Interviewer: The target is an ADP-ribosyl cyclase/cyclic ADP-ribose hydrolase from a rosid plant, or possibly one domain of it.

Its sequence is: MTTASQMNRSWKYDAFLSFRGEDTRDRFTGHLENALLRKGIYHFKDDKGLKKGEEIHPALVKAIEESRFSLVVFSRNYAASIWCLNELVKIIECKQSRGQIIKPIFYDVEPSEVRNQNGFYGDALSKQEQEFKHNMEKVKKWREALTEAGNLSGWTIAG

The starting design, a 70-residue minibinder, is: SLREEILDDFATIAVAMIDYVRRTSLLSKEEKLRALEAIAAQIRANPFLTPEVKAALLQRVRDAMDEVRQ

Predicted starting complex, target first:
Amino acid sequence: MTTASQMNRSWKYDAFLSFRGEDTRDRFTGHLENALLRKGIYHFKDDKGLKKGEEIHPALVKAIEESRFSLVVFSRNYAASIWCLNELVKIIECKQSRGQIIKPIFYDVEPSEVRNQNGFYGDALSKQEQEFKHNMEKVKKWREALTEAGNLSGWTIAG
Amino acid sequence: SLREEILDDFATIAVAMIDYVRRTSLLSKEEKLRALEAIAAQIRANPFLTPEVKAALLQRVRDAMDEVRQ
């Protein structure tokens, strides 16, 4: 394997794409993927739900770790998915441990809603607290990840 | 390098946003114009974009606004 002197890092993907599934009415994710393809940006997305109980699948962890940056589309129902929340926790961990770049897109949500868990995000996290009373440490990690991501520089778009 | 062209990821995202707003059937004319102006403000304020990229993106916003106004 080539030493780090040439690039400091090697990546399998340019971008890891994290988003709330096929349930969008606006088709924004499709436009985003097309733009990435036109620019030759090789991306990974989990549209098949590589899941393992309440844990993120090891293949997804590896994909996040092997991506040059993570592109996170925060939408109305993002925090209603524990899978999205688990992905986000890993993405934030890679930023903290590896300096990986995170580029949030706030689609039809305000950054403050993500950061402070207000509105739909507040409702989602309240539900998660009730469902995960047995593991409030996990809920705390979800809230911390949202708070950090909501403070990052990114793009906001009205849906 | 060629990878440095890809590192202009903020510009790629901005293009996708502008194109989405221009084409969507989900927003009224007034809503589209407000969305495009908000994108323009974000482009002007973005610390990761070079002046040349900002100018190109702002031109794309202007073109989109002109189209929406028709």

Where does the binder sit?

Designer: Its first helix lies across a site formed by helical target residues, including Phe28, His31 and Leu32, and strand residues, including Phe69, Ile105, Trp155 and Ile157. All structures and binding outcomes here are computed, with nothing measured experimentally. Each variant is compared with the parent sequence, meaning the best design so far.

Interviewer: Is the binder mutation Q42V favourable or unfavourable for binding?

Designer: Strongly unfavourable, by prediction. Gln42, on the binder's second helix, rests against target Trp155 and Thr156 and hydrogen bonds to the Thr156 backbone. Valine is shorter and its side chain cannot make that bond, which may be why the variant has no reliable modelled placement.

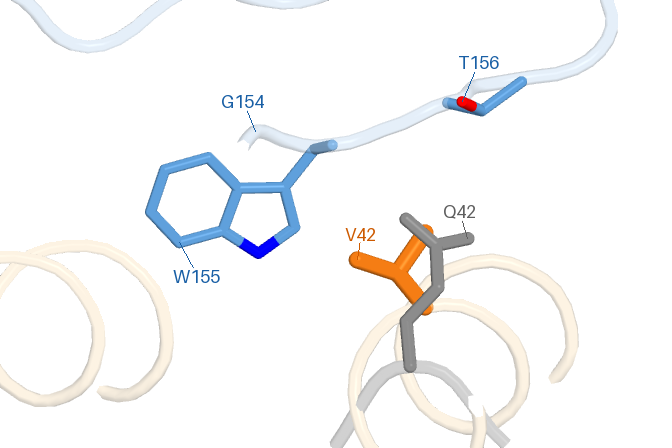
Q42V beside target Gly154, Trp155 and Thr156, with the old side chain gray, the new one orange and target residues blue. Here and below, any dashes link polar atoms that lie close in one sampled model; the text goes by what most predictions agree on, which may be fewer bonds.

Interviewer: Does Y20R disrupt the binder's association with the target?

Designer: Yes, predicted association is severely disrupted. Tyr20, on the binder's first helix, nestles among target Phe28, His31, Tyr107 and Ile157 and hydrogen bonds to Tyr107. With arginine, no convincing complex emerges. A flexible, charged chain probably cannot replace a ring in these largely aromatic surroundings.

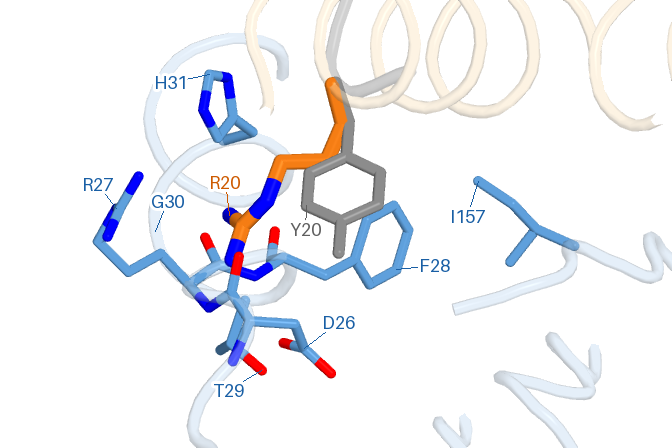
Y20R laid onto the parent's pose, near target Arg27, Phe28, His31 and Ile157.

Interviewer: Is the A16H variant worth pursuing for binding?

Designer: No, it is predicted to bind far worse. Binder Ala16 points its methyl group from the first helix toward target Leu32. Histidine leaves the binding arrangement uncertain, suggesting that the helices approach too closely here to admit a ring.

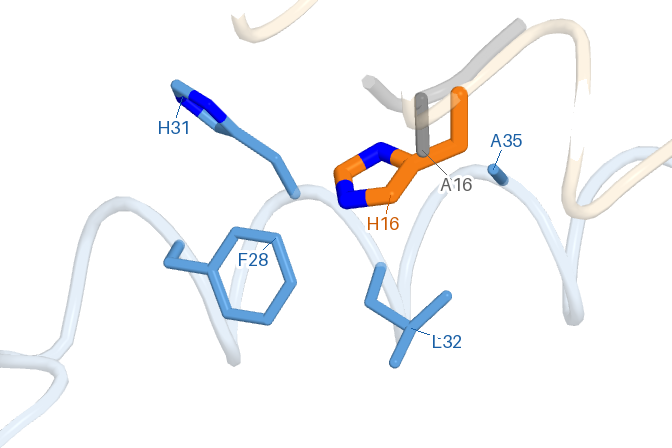
A16H with target Phe28, His31, Leu32 and Ala35.

Interviewer: Should I expect V21W to boost binding?

Designer: No, expect a decline. Both side chains reach target Ile157 from the first helix. With tryptophan, binder Ile39 gains contact with target Trp155, but binder Tyr20 loses its packing against target Tyr107 and Ile157. The extra bulk seems to unsettle a valuable neighbour.

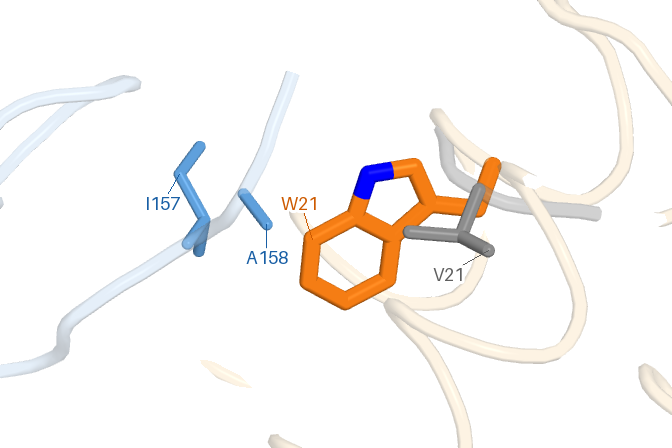
V21W beside target Ile157 and Ala158.

Interviewer: Does A14L leave binding intact?

Designer: No, it greatly impairs predicted binding. Binder Ala14, in the first helix, lies against target Trp155, and the leucine variant cannot be placed with confidence. Although leucine is more hydrophobic, there is probably too little room for it beside the indole ring.

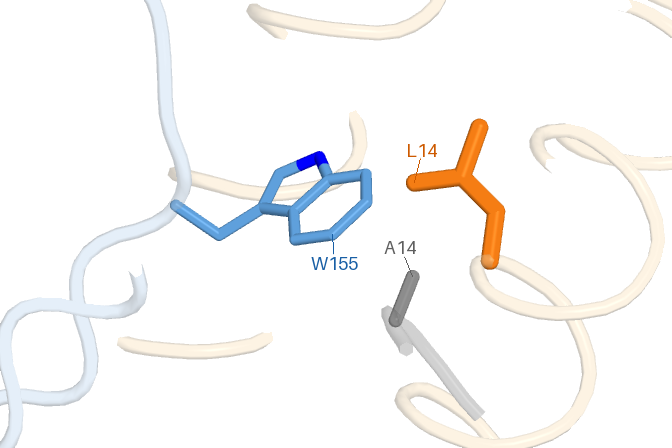
A14L next to target Trp155.

Interviewer: Does M17W do anything to binding at all?

Designer: Yes, it weakens computed binding. Binder Met17 extends from the first helix to target Phe28, Trp155 and Ile157. Methionine can bend to fit among such hydrophobic groups, whereas rigid tryptophan presumably cannot. The variant has no dependable bound structure to confirm that.

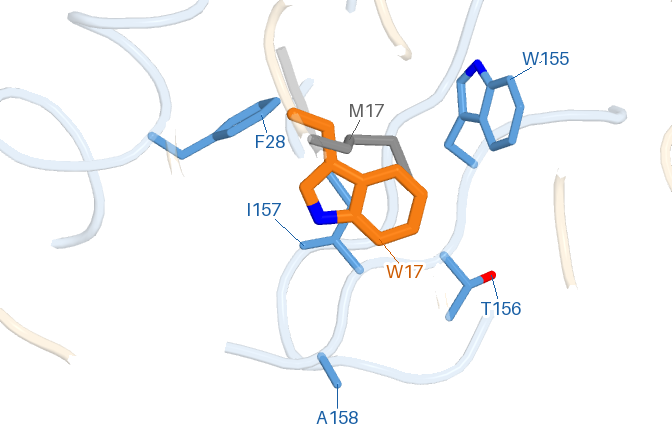
M17W among target Phe28, Trp155 and Ile157.

Interviewer: Would you call Q42A favourable or unfavourable?

Designer: Very unfavourable in the predictions. Alanine removes the amide that bonds to the backbone of target Thr156, along with much of the chain that meets Trp155, and the binder's position becomes doubtful. Together with valine, this suggests that glutamine's reach and hydrogen bonding matter.

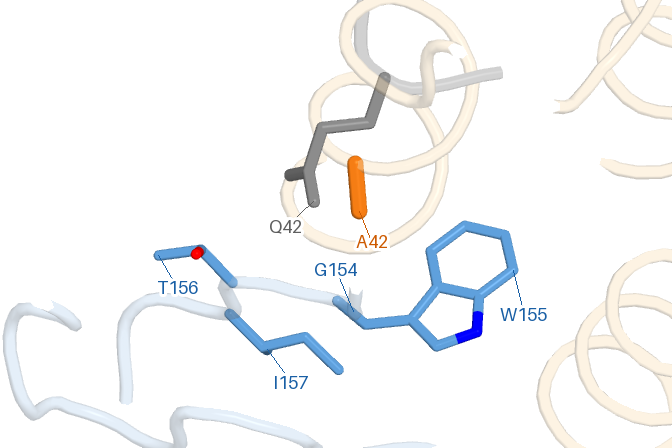
Q42A with target Gly154, Trp155, Thr156 and Ile157.

Interviewer: Does D8R disrupt association?

Designer: No, predicted association is promoted, and D8R joins the parent sequence. Neither residue at this first-helix position holds a lasting target contact, and binder Ile13 loses its contact with target Lys103, so the contacts do not explain the gain. Reversing the charge might alter longer-range electrostatics or the binder's own stability.

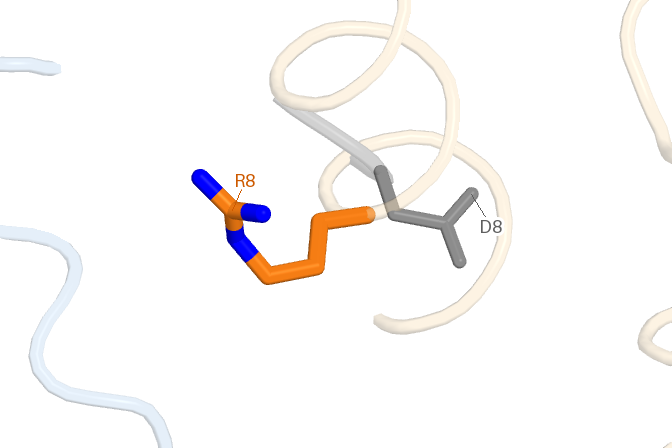
D8R on the binder, with no target residue close enough to be drawn.

Interviewer: Is F10N worth pursuing?

Designer: Yes, it is predicted to bind far better, and it is carried forward with D8R. Binder Phe10 leans on target Trp155 from the first helix; asparagine keeps that contact and adds a hydrogen bond to it. A small polar partner may suit this spot better than a second large ring.

The surroundings shift too. Binder Ile6 and Arg8 now meet target Phe69 and Ile41, respectively. Binder Asp9 loses its salt bridge to target Arg68 and its contact with Lys103, while binder Ile13 leaves target Leu71. The hydrogen bond may therefore be only part of the reason.

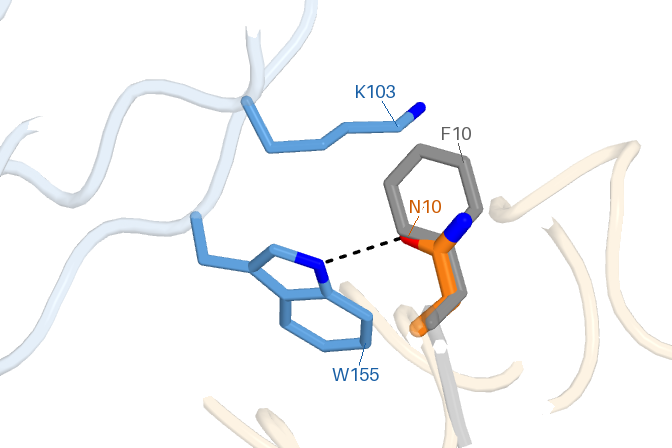
F10N beside target Lys103 and Trp155.

Interviewer: Should I expect a boost from A16N?

Designer: No, expect a steep decline. Binder Ala16 fits against target Leu32, whereas asparagine yields no trustworthy complex. Like histidine, it is both larger and more polar than alanine, so either crowding or burial of a polar group could be responsible.

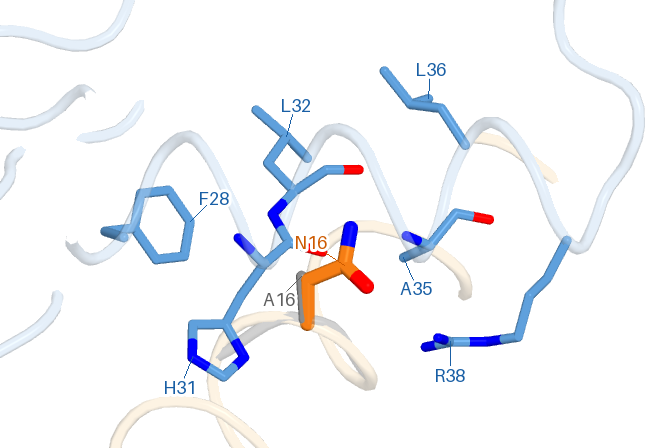
A16N laid onto the parent's pose, near target Phe28, His31, Leu32 and Ala35.

Interviewer: Does T12V leave binding intact?

Designer: Yes, predicted binding is essentially untouched. Both residues, on the first helix, contact target Ala35, Leu36, Lys39 and Ile41, and the variant adds a contact between binder Ala16 and target Phe28. Valine resembles threonine in shape, so the hydroxyl appears dispensable. The parent sequence keeps Thr12.

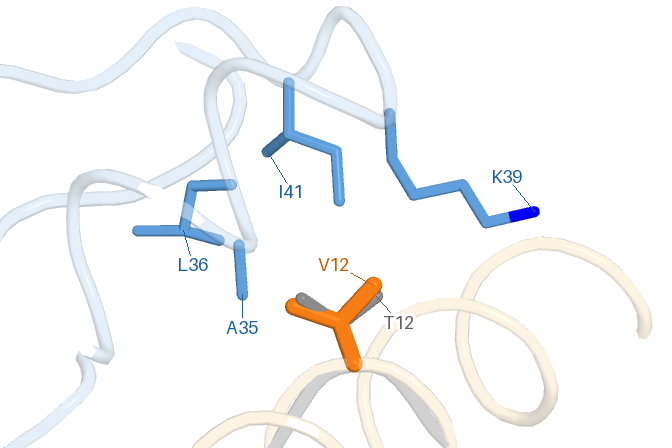
T12V with target Ala35, Leu36, Lys39 and Ile41.

Interviewer: Does I13S do anything to binding?

Designer: Yes, it sharply weakens predicted binding. Ile13, midway along the binder's first helix, presses against target Lys103, Ile105 and Trp155. With serine, the binder has no reliable placement. A short polar side chain probably leaves this mostly hydrophobic space unfilled.

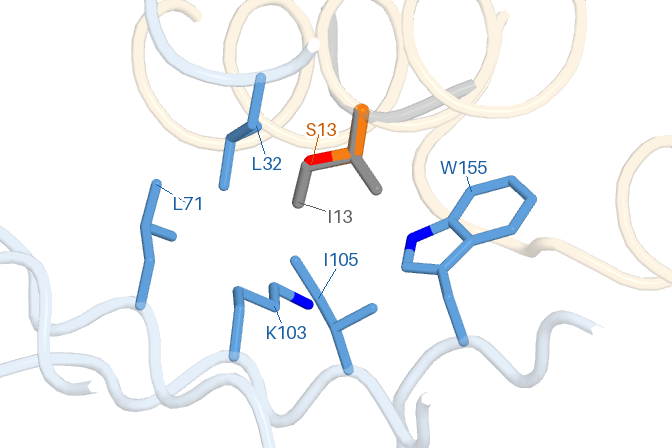
I13S laid onto the parent's pose, near target Leu32, Leu71, Lys103, Ile105 and Trp155.

Interviewer: Is L26G favourable or unfavourable?

Designer: Neither; it is computed to be neutral. Leu26, in a binder loop, touches target Arg27, while glycine makes no persistent contact. That interaction apparently contributes little, and the parent sequence stays as it is.

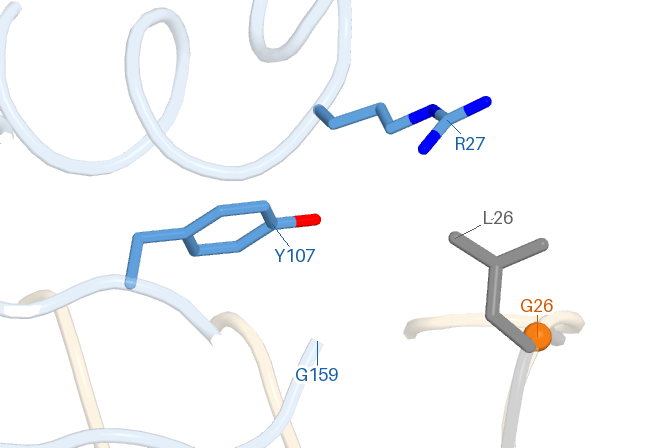
L26G near target Arg27, Tyr107 and Gly159.

Interviewer: Does N10P disrupt association with the target?

Designer: Yes, modelled association is badly disrupted. Proline still touches target Trp155, but the hydrogen bond made by binder Asn10 is gone. So are the contacts of binder Ile6 with target Phe69 and binder Arg8 with target Ile41. Proline also lacks a backbone amide hydrogen and may distort the first helix, so the cost could extend beyond the missing bond.

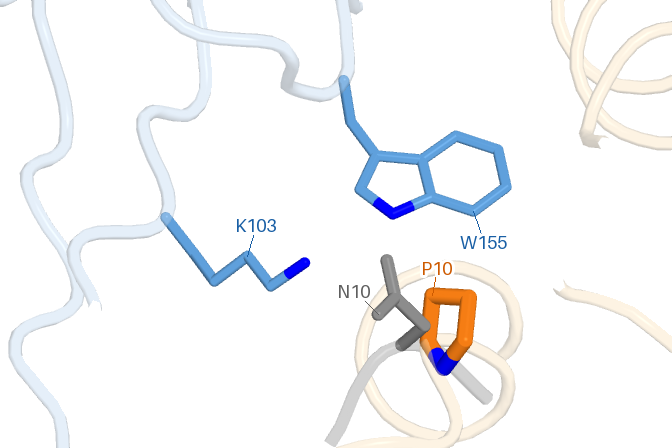
N10P beside target Lys103 and Trp155.

Interviewer: Is the D9I variant worth pursuing?

Designer: Yes, it is predicted to bind better, and the parent sequence becomes D8R+D9I+F10N. Binder Asp9, on the first helix, already lacks its original salt bridge and only rests against target Phe69. Isoleucine keeps that contact and also reaches target Ile41. A nonpolar chain plausibly suits those neighbours better than a carboxylate. The gain comes even though binder Glu5 now lies near target Asp14, another negative charge.

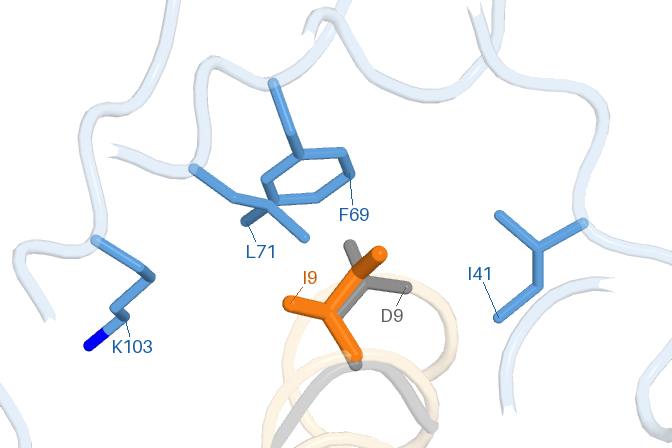
D9I with target Ile41, Phe69, Leu71 and Lys103.

Interviewer: Should I expect I9V to boost binding?

Designer: No, expect no real change. Binder Ile9 meets target Ile41 and Phe69, while the shorter valine meets only Phe69. Meanwhile, binder Arg8 gains a hydrogen bond to the backbone of target Gly40, and binder Glu5 is no longer close to target Asp14. These changes may offset one another. The parent sequence keeps Ile9.

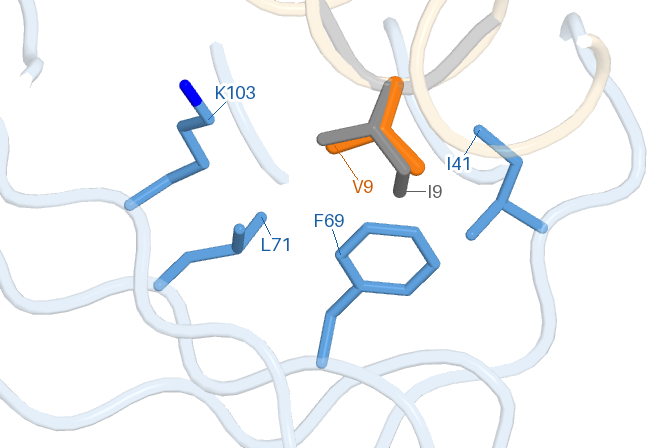
I9V with target Ile41, Phe69, Leu71 and Lys103.

Interviewer: Does F48D leave binding intact?

Designer: Yes, computed binding is about the same. Phe48 sits in a binder loop and only grazes target Lys103, as does aspartate. No salt bridge appears despite the opposite charges, so the position seems too peripheral to matter much. The mutation is not carried forward.

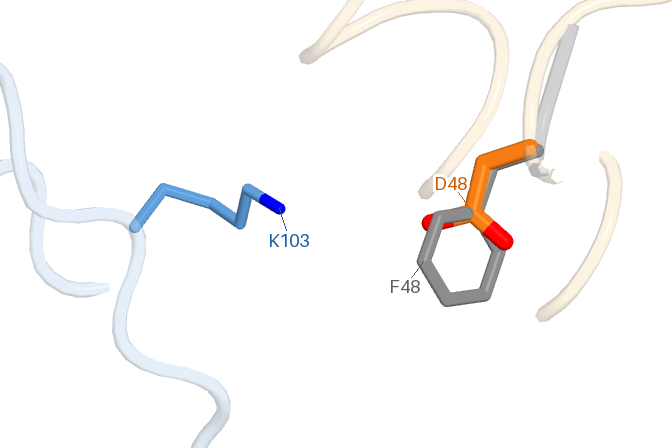
F48D near target Lys103.

Interviewer: Does I13F do anything to binding at all?

Designer: Yes, it greatly weakens predicted binding. In the parent sequence, binder Ile13 contacts target Ile105 and Trp155. Phenylalanine keeps both and adds target Leu32, Leu71 and Lys103, while binder Thr12 loses touch with target Lys39. The contacts alone do not explain so large a drop, though the ring may overfill the space and shift the helix. Considered alongside serine, it suggests that this position needs a hydrophobic side chain of a particular size.

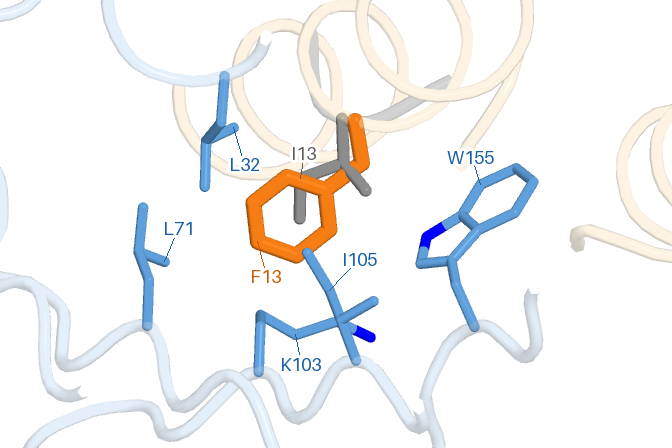
I13F among target Leu32, Leu71, Lys103, Ile105 and Trp155.

Interviewer: Which design comes out best overall?

Designer: D8R+D9I+F10N, which is predicted to bind far better than the starting design and has a confidently modelled interface.

Its sequence is: SLREEILRINATIAVAMIDYVRRTSLLSKEEKLRALEAIAAQIRANPFLTPEVKAALLQRVRDAMDEVRQ

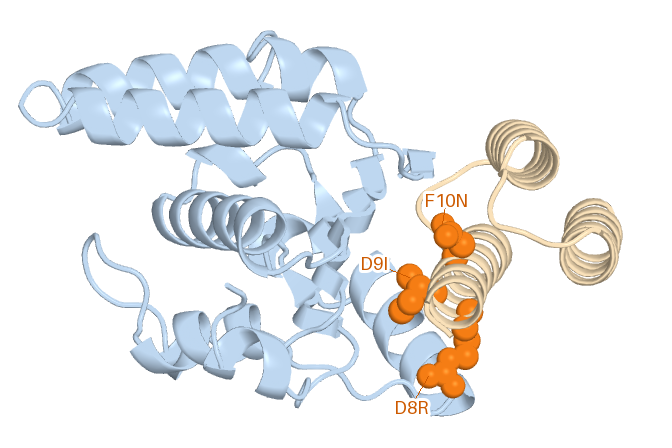
The whole final complex, with the target pale blue, the binder pale orange and the side chains of D8R+D9I+F10N as orange spheres.

Interviewer: What does this target want from a binder?

Designer: The predictions favour a closely fitted first helix, with much of the interface gathered around target Trp155. On the binder, they favour a medium-sized hydrophobic chain at Ile13, a flexible one at Met17 and a compact one at Val21, with small side chains at Ala14 and Ala16. Three binder residues combine packing with hydrogen bonds: the Asn10 amide to target Trp155, aromatic Tyr20 to target Tyr107, and Gln42, from the second helix, to the backbone of target Thr156.

With Asn10 in place, binder position 9 does best with a branched nonpolar residue, either isoleucine or valine. Arginine is preferred to aspartate at position 8, for reasons that remain unclear. Position 12 accepts threonine or valine, and loop positions 26 and 48 each tolerate a drastic substitution.

The predictions argue against extra bulk at binder positions 13, 14, 16, 17 and 21, polar residues at 13 and 16, proline at 10, arginine at 20, and short nonpolar replacements for Gln42. They favour side chains that fit the available space and preserve those hydrogen bonds, even when a larger one would touch more of the target.